# Side-chain chemistry at a minibinder interface with a bacterial YciI family protein

The site on this bacterial YciI family protein mixes nonpolar side chains with acidic groups and stretches of accessible backbone. A binder has to cover the nonpolar surface without burying charges or hydrogen-bonding groups that are left with no partner. Here a 92-residue minibinder with three helices and a long loop after helix 1 is varied against that site. All structures and binding effects come from computation, and none has been tested by experiment.

Target sequence: MKYMFLLFNEASGVDAPPEEMAAEMQKWVKFQEDAEKRATLVSGEALEPPPTATTVSVRGGELILTDGPFIDTKEQLGGFYVFDCTDLDQAIGIARMIPWAPTGHIEVRPVWNPPGME

Starting binder: SAQARADAIFAKYLKLWLMYMAQRGPGPDGPGPEPEAQRRLAERRAHLEQLSKEEQIEALRERQERARAERDERSRRLLEQLYEYLLREARQ

Folding the sequences together gives this model.
């Protein structure tokens, strides 16, 4: 079963010193190694920052353009993964290993598989 | 290859982290939970609503280009600092 993992976090208050950047890099390397042992990565992207976002809607036939992300919160969507997991327990096992889990939030949702589309 | 695609995706998350660290700056486009950043976003949204659709699209394009350029410059500086640090560690 495929699960969507939506990664949310807030911006840091300061630029990280290089030793902190190196430590964070190692956390992401370890996450990749550990996650690939548990499940198949199907898809994923890291997004451009929230100021590059445009929100689009149509109301009464009229195009509405809004600067920035739709949801204007402290934590913003930074990227996503799709992993092929056996069940929710495996999906949660992967989510807790993501380096943003301790400081942000990982929203885990199953990908809909319509009947007859195996 | 599947491994090459996975490697590319995971490498993007290091860049994402750097991008979030670089967004704190004093620029009007910086993201953040601070009331000032929220107020600046609200002001840009209100101003956008005063424009024609053609003007809105142009403004959003220019906004996106500025935000990407600012992110790229900050990321370059932070990556250079990281690279220098890693070289010093390797020499020790």
């Amino acid at each position: 079963m495929k699960y969507m993992f939506l990664l949310f976090n807030e911006a840091s208050g300061v630029d990280a010193p290089p030793e902190e950047m190196a430590a964070e890099m190692q956390k992401w390397v370890k996450f990749q190694e550990d996650a690939e042992k548990r499940a198949t990565l199907v898809s994923g992207e890291a997004l451009e920052p929230p100021p590059t976002a445009t929100t689009v809607s149509v109301r009464g036939g009229e195009l509405i353009l809004t600067d920035g992300p739709f949801i204007d919160t402290k934590e913003q969507l930074g990227g996503f993964y799709v992993f092929d997991c056996t069940d929710l327990d495996q999906a949660i096992g992967i989510a807790r290993m993501i380096p943003w889990a301790p400081t942000g939030h990982i929203e885990v949702r199953p990908v809909w598989n319509p009947p007859g589309m195996e | 290859s599947a491994q090459a695609r996975a490697d590319a995706i995971f490498a993007k998350y290091l860049k994402l982290w750097l991008m979030y660290m670089a967004q704190r700056g004093p620029g009007p486009d910086g993201p953040g939970p601070e009331p000032e950043a929220q107020r600046r976003l609200a002001e840009r949204r209100a101003h956008l609503e005063q424009l024609s659709k053609e003007e809105q699209i142009e403004a959003l394009r220019e906004r996106q280009e500025r935000a990407r350029a600012e992110r790229d410059e900050r990321s370059r500086r932070l990556l250079e600092q990281l690279y220098e640090y890693l070289l010093r560690e390797a020499r020790q």

Each candidate carries one or more replacements and is compared with the parent sequence, meaning the best design up to that point.

## The binder's loop and helix 3

The first candidate is P33G+E49A. Binder P33, in the loop, rests against target K74, while E49 in helix 2 has no persistent contact. Compared with the starting sequence, the pair produces tighter predicted binding and becomes the parent sequence. Neither new residue holds a contact, but binder L14 and W17 now reach target W28 and W100, respectively, while binder R63 loses its salt bridge to target D67. A more flexible loop may let helix 1 settle against the tryptophans, although the two replacements are not separated.

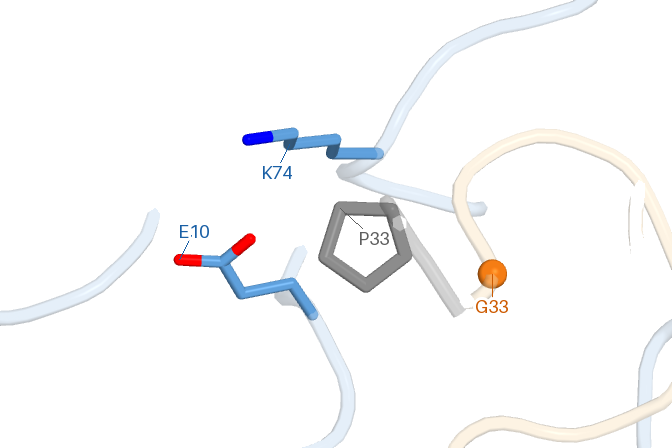
P33G near target E10 and K74, with the old side chain in gray, the new one in orange and target residues in blue. Only one of the repeated predictions is pictured each time, with dashes for its possible hydrogen bonds; the description keeps to bonds found in a majority of the models.

G32E changes a loop glycine that grazes target D72, T73 and K74. With it in place, the target is predicted to be engaged about as well as by the parent sequence, which is retained. The glutamate lies against target Q76 and the binder shifts, apparently trading one set of helix 1 contacts for another of similar value.

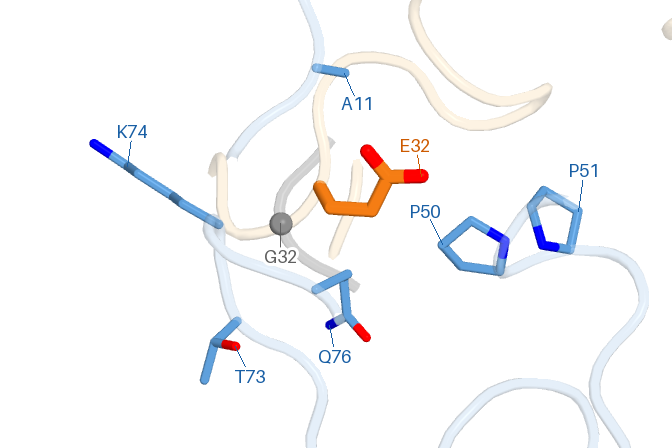
G32E with target P50, P51, T73, K74 and Q76.

A67L+R74I alters helix 3, where A67 contacts target P51 and R74 forms a salt bridge with target D15. The variant is expected to bind less strongly and is set aside. In a shifted pose, the leucine covers target P51 and T52, but the isoleucine has no stable partner. Loss of the charge pair is a plausible cause.

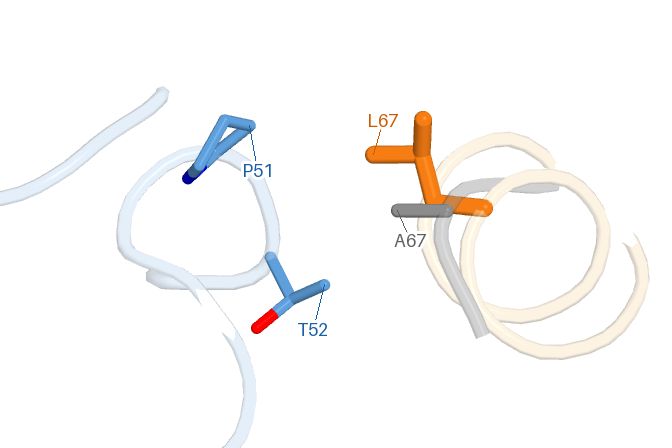
A67L with target P51 and T52.

Y85T+L86H lies farther along helix 3. Binder Y85 lies across target P18, E19 and A22, and L86 brushes target A22 and M25. Relative to the parent sequence, the pair produces much looser predicted binding and is dropped. The binder can no longer be placed reliably, so its new contacts are unknown. Smaller or more polar side chains may cover this largely nonpolar stretch of target helix poorly.

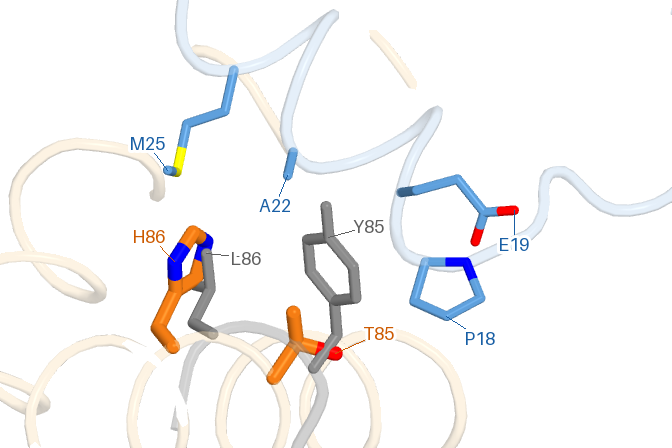
Y85T+L86H laid onto the earlier design's pose, with target P18, E19, A22 and M25.

## Helix 1 and the target's aromatic surface

R24F+P26F changes the junction of helix 1 and the loop. The backbone of binder R24 hydrogen-bonds to that of target G13, which P26 touches lightly. With both phenylalanines in place, modeled engagement is far worse than for the parent sequence, and the candidate is discarded. No dependable pose emerges. Two large rings may be difficult to fit where the backbones approach so closely.

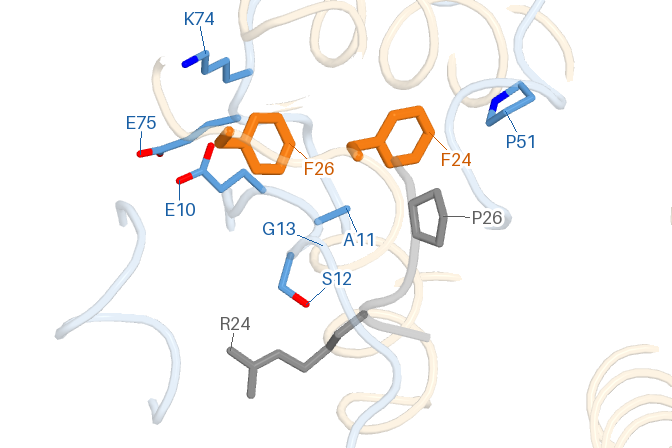
R24F+P26F laid onto the earlier design's pose, with target E10, A11, S12 and G13.

In D7K+Y13F, binder D7 starts close to the like charge of target E36, and Y13 sits among target L7, W28, E45, A46 and Y81. The variant is predicted to bind about as strongly as the parent sequence and is not adopted. The lysine only skims target Q32 and E36, while the phenylalanine keeps the tyrosine's neighbors and adds target G44, G79 and F80. The ring seems sufficient here without its hydroxyl, and removing the repulsion brings no evident benefit.

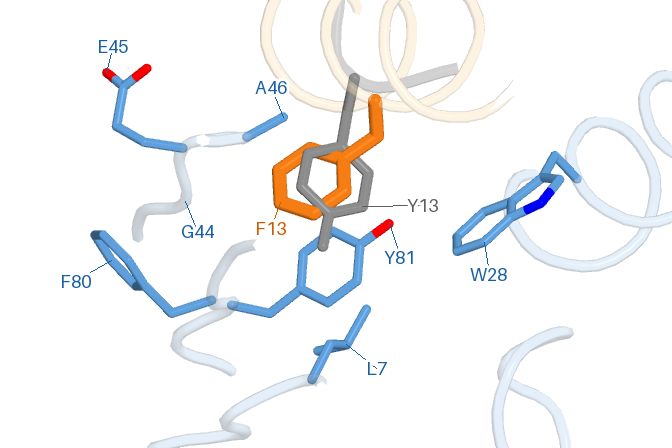
Y13F with target L7, W28, E45, A46, F80 and Y81.

Y20F+E34S+R71H spans helix 1, the loop and helix 3. Binder Y20 contacts target W100, E34 has no regular partner, and R71 pairs with target E48 while resting on P49. Against the parent sequence, the combination produces tighter predicted binding, and all three replacements are carried forward. F20 now lies against target E24, S34 remains free, and H71 keeps target P49 without the salt bridge. The pose shifts, bringing binder Y13 onto target V29 and binder L16 onto target W28 and Q32. This repacking may explain the gain, but no single replacement can be credited.

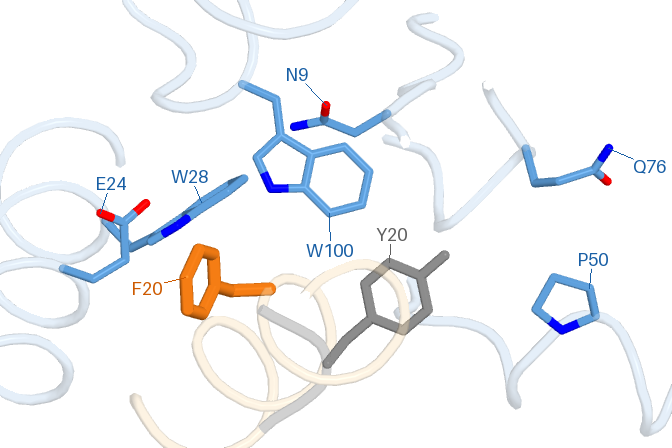
Y20F with target N9, E24, W28, Q76 and W100.

## Contacts spread across the helices

A67L is next tested alone, at an alanine that now touches target P51 and T52. With leucine in place, the target is engaged as well in the model as by the parent sequence, which stays unchanged. The leucine contacts only P51, so its bulk adds no reach. Its neutrality points toward R74I as the liability in A67L+R74I, although the parent sequence has since changed.

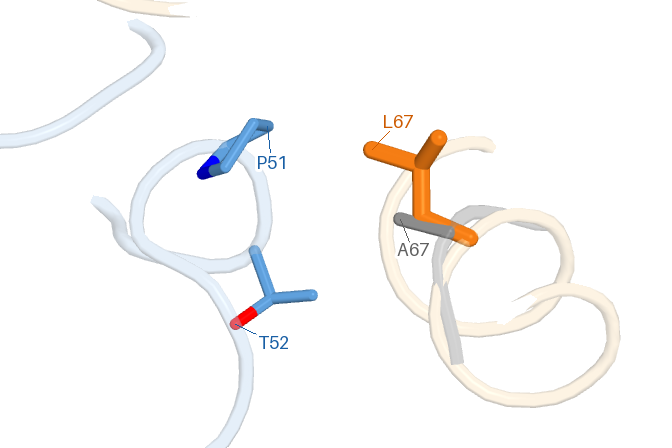
A67L with target P51 and T52.

K12Y+L48D+Y85D alters every helix. Binder K12 has no lasting contact, L48 lies against target T66, and Y85 covers target P18, E19 and A22. The variant is expected to bind much less strongly and is rejected. The binder moves, Y12 and D85 find no steady partners, and D48 sits near the like charge of target D67. Repulsion and lost aromatic packing could both contribute, and the latter is shared with Y85T+L86H.

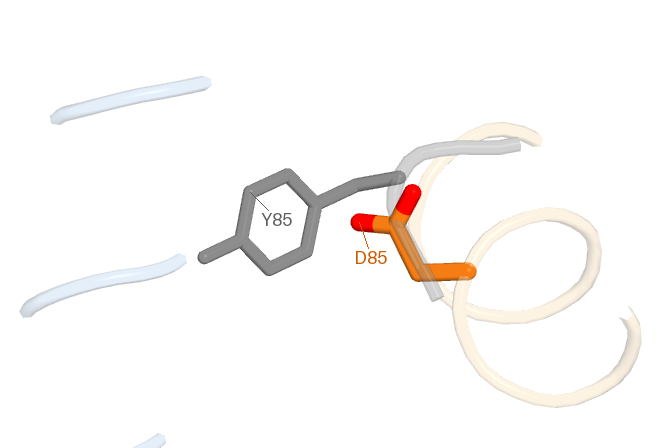
Y85D, with the old binder laid onto the new pose and no target residue close enough to draw.

L16A+W17F+R24A trims helix 1. Binder L16 contacts target W28, Q32 and Y81, W17 contacts target M21 and M25, and R24 contacts target S12. The combination produces predicted binding equivalent to that of the parent sequence and is not kept. A16 meets target M25 and W28, F17 retains M25, and A24 is barely within reach of S12. The smaller residues apparently preserve enough nonpolar contact, and the arginine side chain seems dispensable.

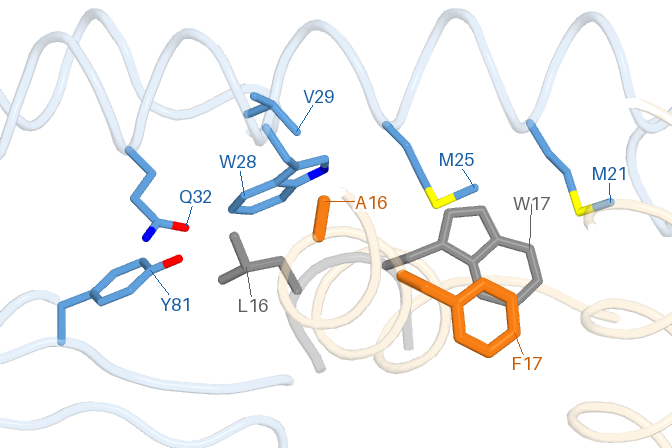
L16A and W17F with target M21, M25, W28, V29, Q32 and Y81.

P26A replaces a loop proline in glancing contact with target G13, V14 and D15. With alanine there, predicted engagement matches that of the parent sequence, which is retained. The alanine still grazes G13 and V14. Since alanine is tolerated at both binder positions 24 and 26, the earlier loss with R24F+P26F more likely reflects added bulk than removal of the original side chains.

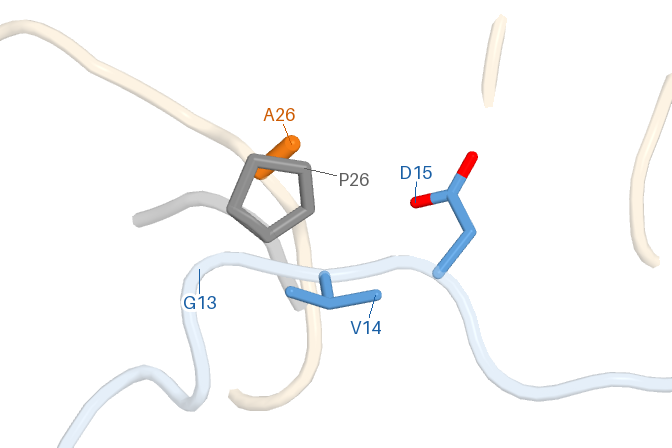
P26A with target G13, V14 and D15.

In P28R+L60N, the loop residue P28 starts against target P50 and P51, and L60 in helix 3 against target L65 and D67. The variant is predicted to bind less strongly and is dropped. The arginine only brushes target G13, while the asparagine contacts and hydrogen-bonds to target T54. That bond evidently does not offset the changes, possibly because nonpolar packing is surrendered at both positions.

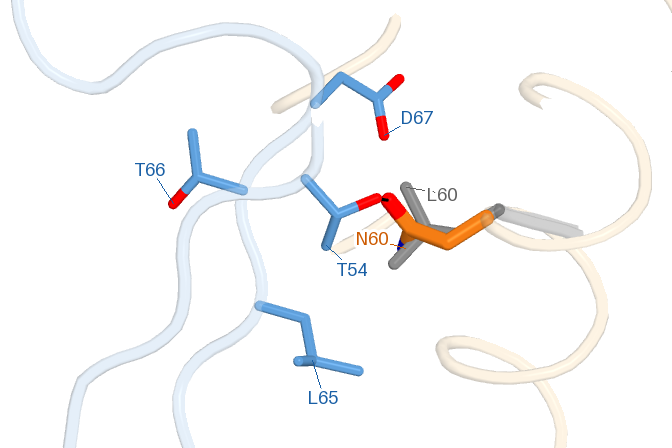
L60N with target T54, L65, T66 and D67.

S75A changes a helix 3 serine with no consistent target contact. Compared with the parent sequence, it produces equivalent modeled binding and is not carried forward. The alanine is likewise unengaged, as suits a position outside the interface, and the loss of some packing on target S12 and T52 elsewhere has no apparent cost.

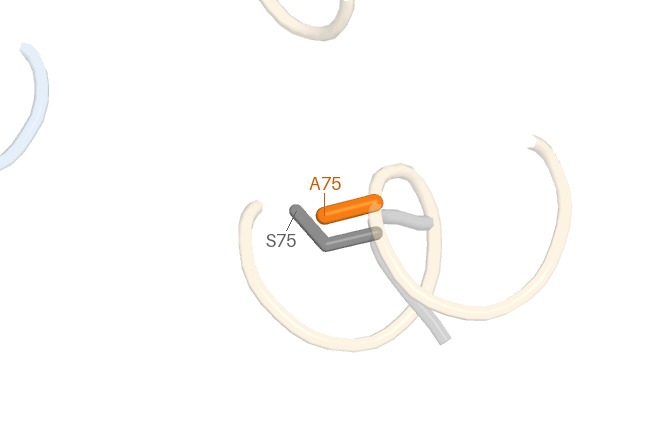
S75A, with no target residue close enough to draw.

## Helices 1 and 3 along the target's strands

K15R+L16M replaces binder K15, which forms a salt bridge with target E45, and L16, which contacts target W28, Q32 and Y81. With this pair, the target is predicted to be engaged as well as by the parent sequence, which remains in use. The arginine touches target G44, E45 and A46 only lightly, and the methionine extends across target W28, A46, G79, F80 and Y81. Either the salt bridge matters little or the new packing compensates for it.

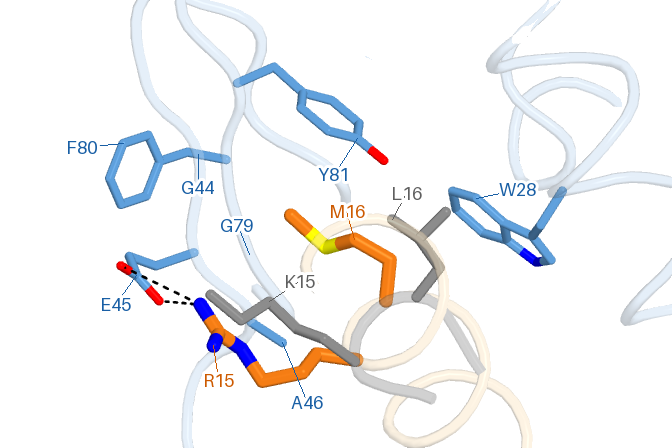
K15R+L16M with target W28, E45, A46, G79, F80 and Y81.

K15A+Q56E+R63M also replaces that lysine, along with binder Q56, which grazes target L65, and R63. This arginine now hydrogen-bonds to target T54 and the backbone of P51 and A53, and forms a salt bridge with target D67. The variant is expected to bind far less strongly and is discarded. Its placement is too uncertain to assign contacts. Methionine cannot reproduce the arginine's polar network, but the replacements also make the binder more negative against an acidic surface, so the cause may be shared.

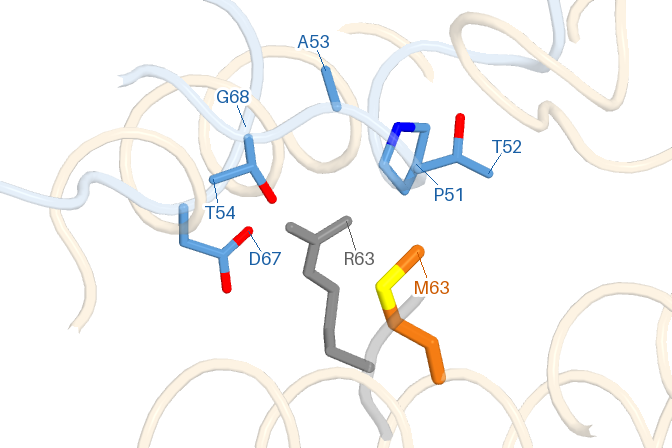
R63M laid onto the earlier design's pose, with target P51, A53, T54 and D67.

L60F+R74I changes the binder leucine resting on target L65 and D67 and the arginine paired with target D15. Relative to the parent sequence, it produces looser predicted binding and is set aside. F60 spreads over target T54, L65, T66 and D67, and I74 meets target V14, while binder G25 loses its hydrogen bonds to the target's S12–V14 loop. The broken salt bridge is again a suspect, though the larger ring may also interfere.

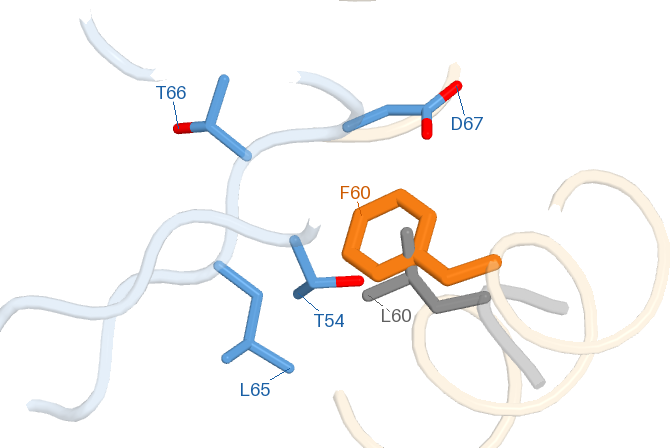
L60F with target T54, L65, T66 and D67.

F20L+A22T+L60F combines the same replacement at L60 with changes to binder F20, which contacts target E24, and A22, which skims target L47 and P49. Modeled engagement is worse than for the parent sequence, and the candidate is not kept. L20 reaches target W28 and W100, T22 has no stable contact, and F60 covers the same residues as before. Leucine may simply fit position 60 best, although no replacement there is tested alone.

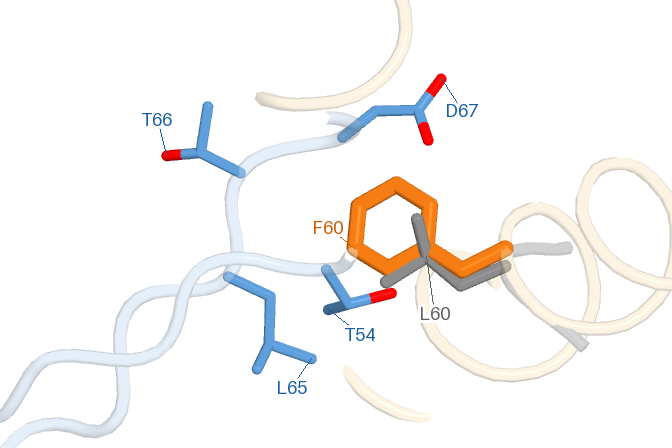
L60F with target T54, L65, T66 and D67.

L18P replaces a helix 1 leucine that has no persistent target contact. The variant is predicted to bind much more strongly and becomes the parent sequence. The proline itself hardly touches target A46. However, binder K12 and L16 gain contact with target V29 and binder M19 with target E45, while binder R24 and G25 give up contacts with target S12 and G13. Proline lacks the backbone NH needed for a helical hydrogen bond, so it may bend or loosen helix 1 in a way that seats its neighbors better.

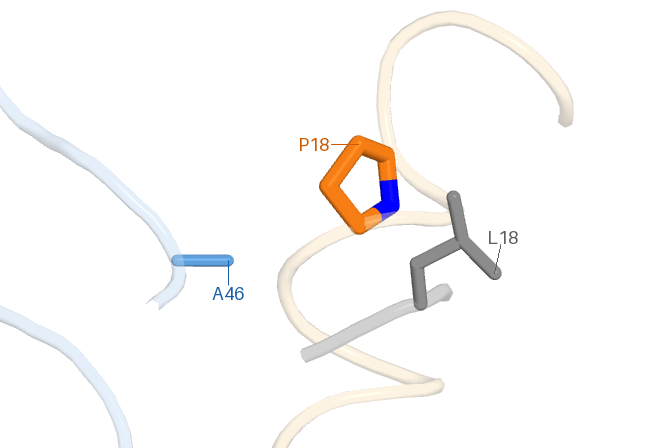
L18P with target A46.

## The interface as a whole

The best design carries L18P+Y20F+P33G+E34S+E49A+R71H. It has a confidently modeled interface and is predicted to bind far better than the starting sequence.

Final binder: SAQARADAIFAKYLKLWPMFMAQRGPGPDGPGGSPEAQRRLAERRAHLAQLSKEEQIEALRERQERARAEHDERSRRLLEQLYEYLLREARQ

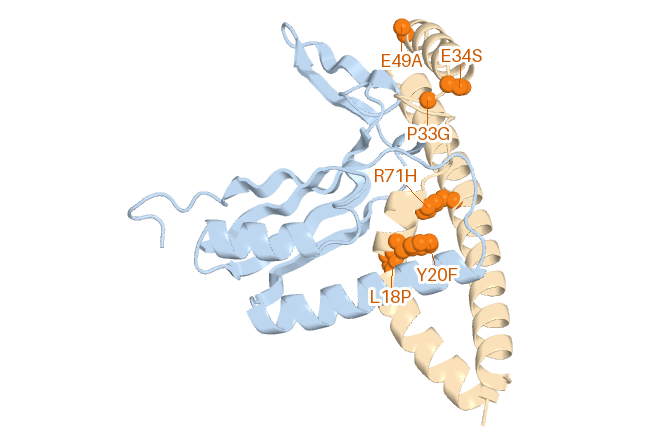
The final complex, with the target in pale blue, the binder in pale orange and side chains that differ from the start as orange spheres.

The predictions favor a nonpolar and aromatic face on helix 1. Binder Y13, L16, W17 and F20 together cover target M21, M25, W28 and V29, and binder M19 lies among target L7, W28, A46 and Y81. Side-chain size at positions 16 and 17 was forgiving when tested. The gains accompany repacking of this face, most clearly with proline at position 18, which suggests that backbone shape matters as much as direct contact.

On helix 3, the models favor leucine at binder position 60 against target L65, tyrosine at 85 over target P18, E19 and A22, and arginine at 74 opposite target D15. These preferences are inferred from combined replacements. Binder R44 and R68 also pair with target D67 and E48, respectively, though neither is varied. Binder R63 is worth retaining with less certainty, since it is not among the final contacts.

The predictions argue against acidic side chains near target D67, paired bulky rings at binder positions 24 and 26, and small polar residues in place of L60 or Y85. Extra contacts from a larger side chain, as with L60F, do not by themselves signal better predicted binding.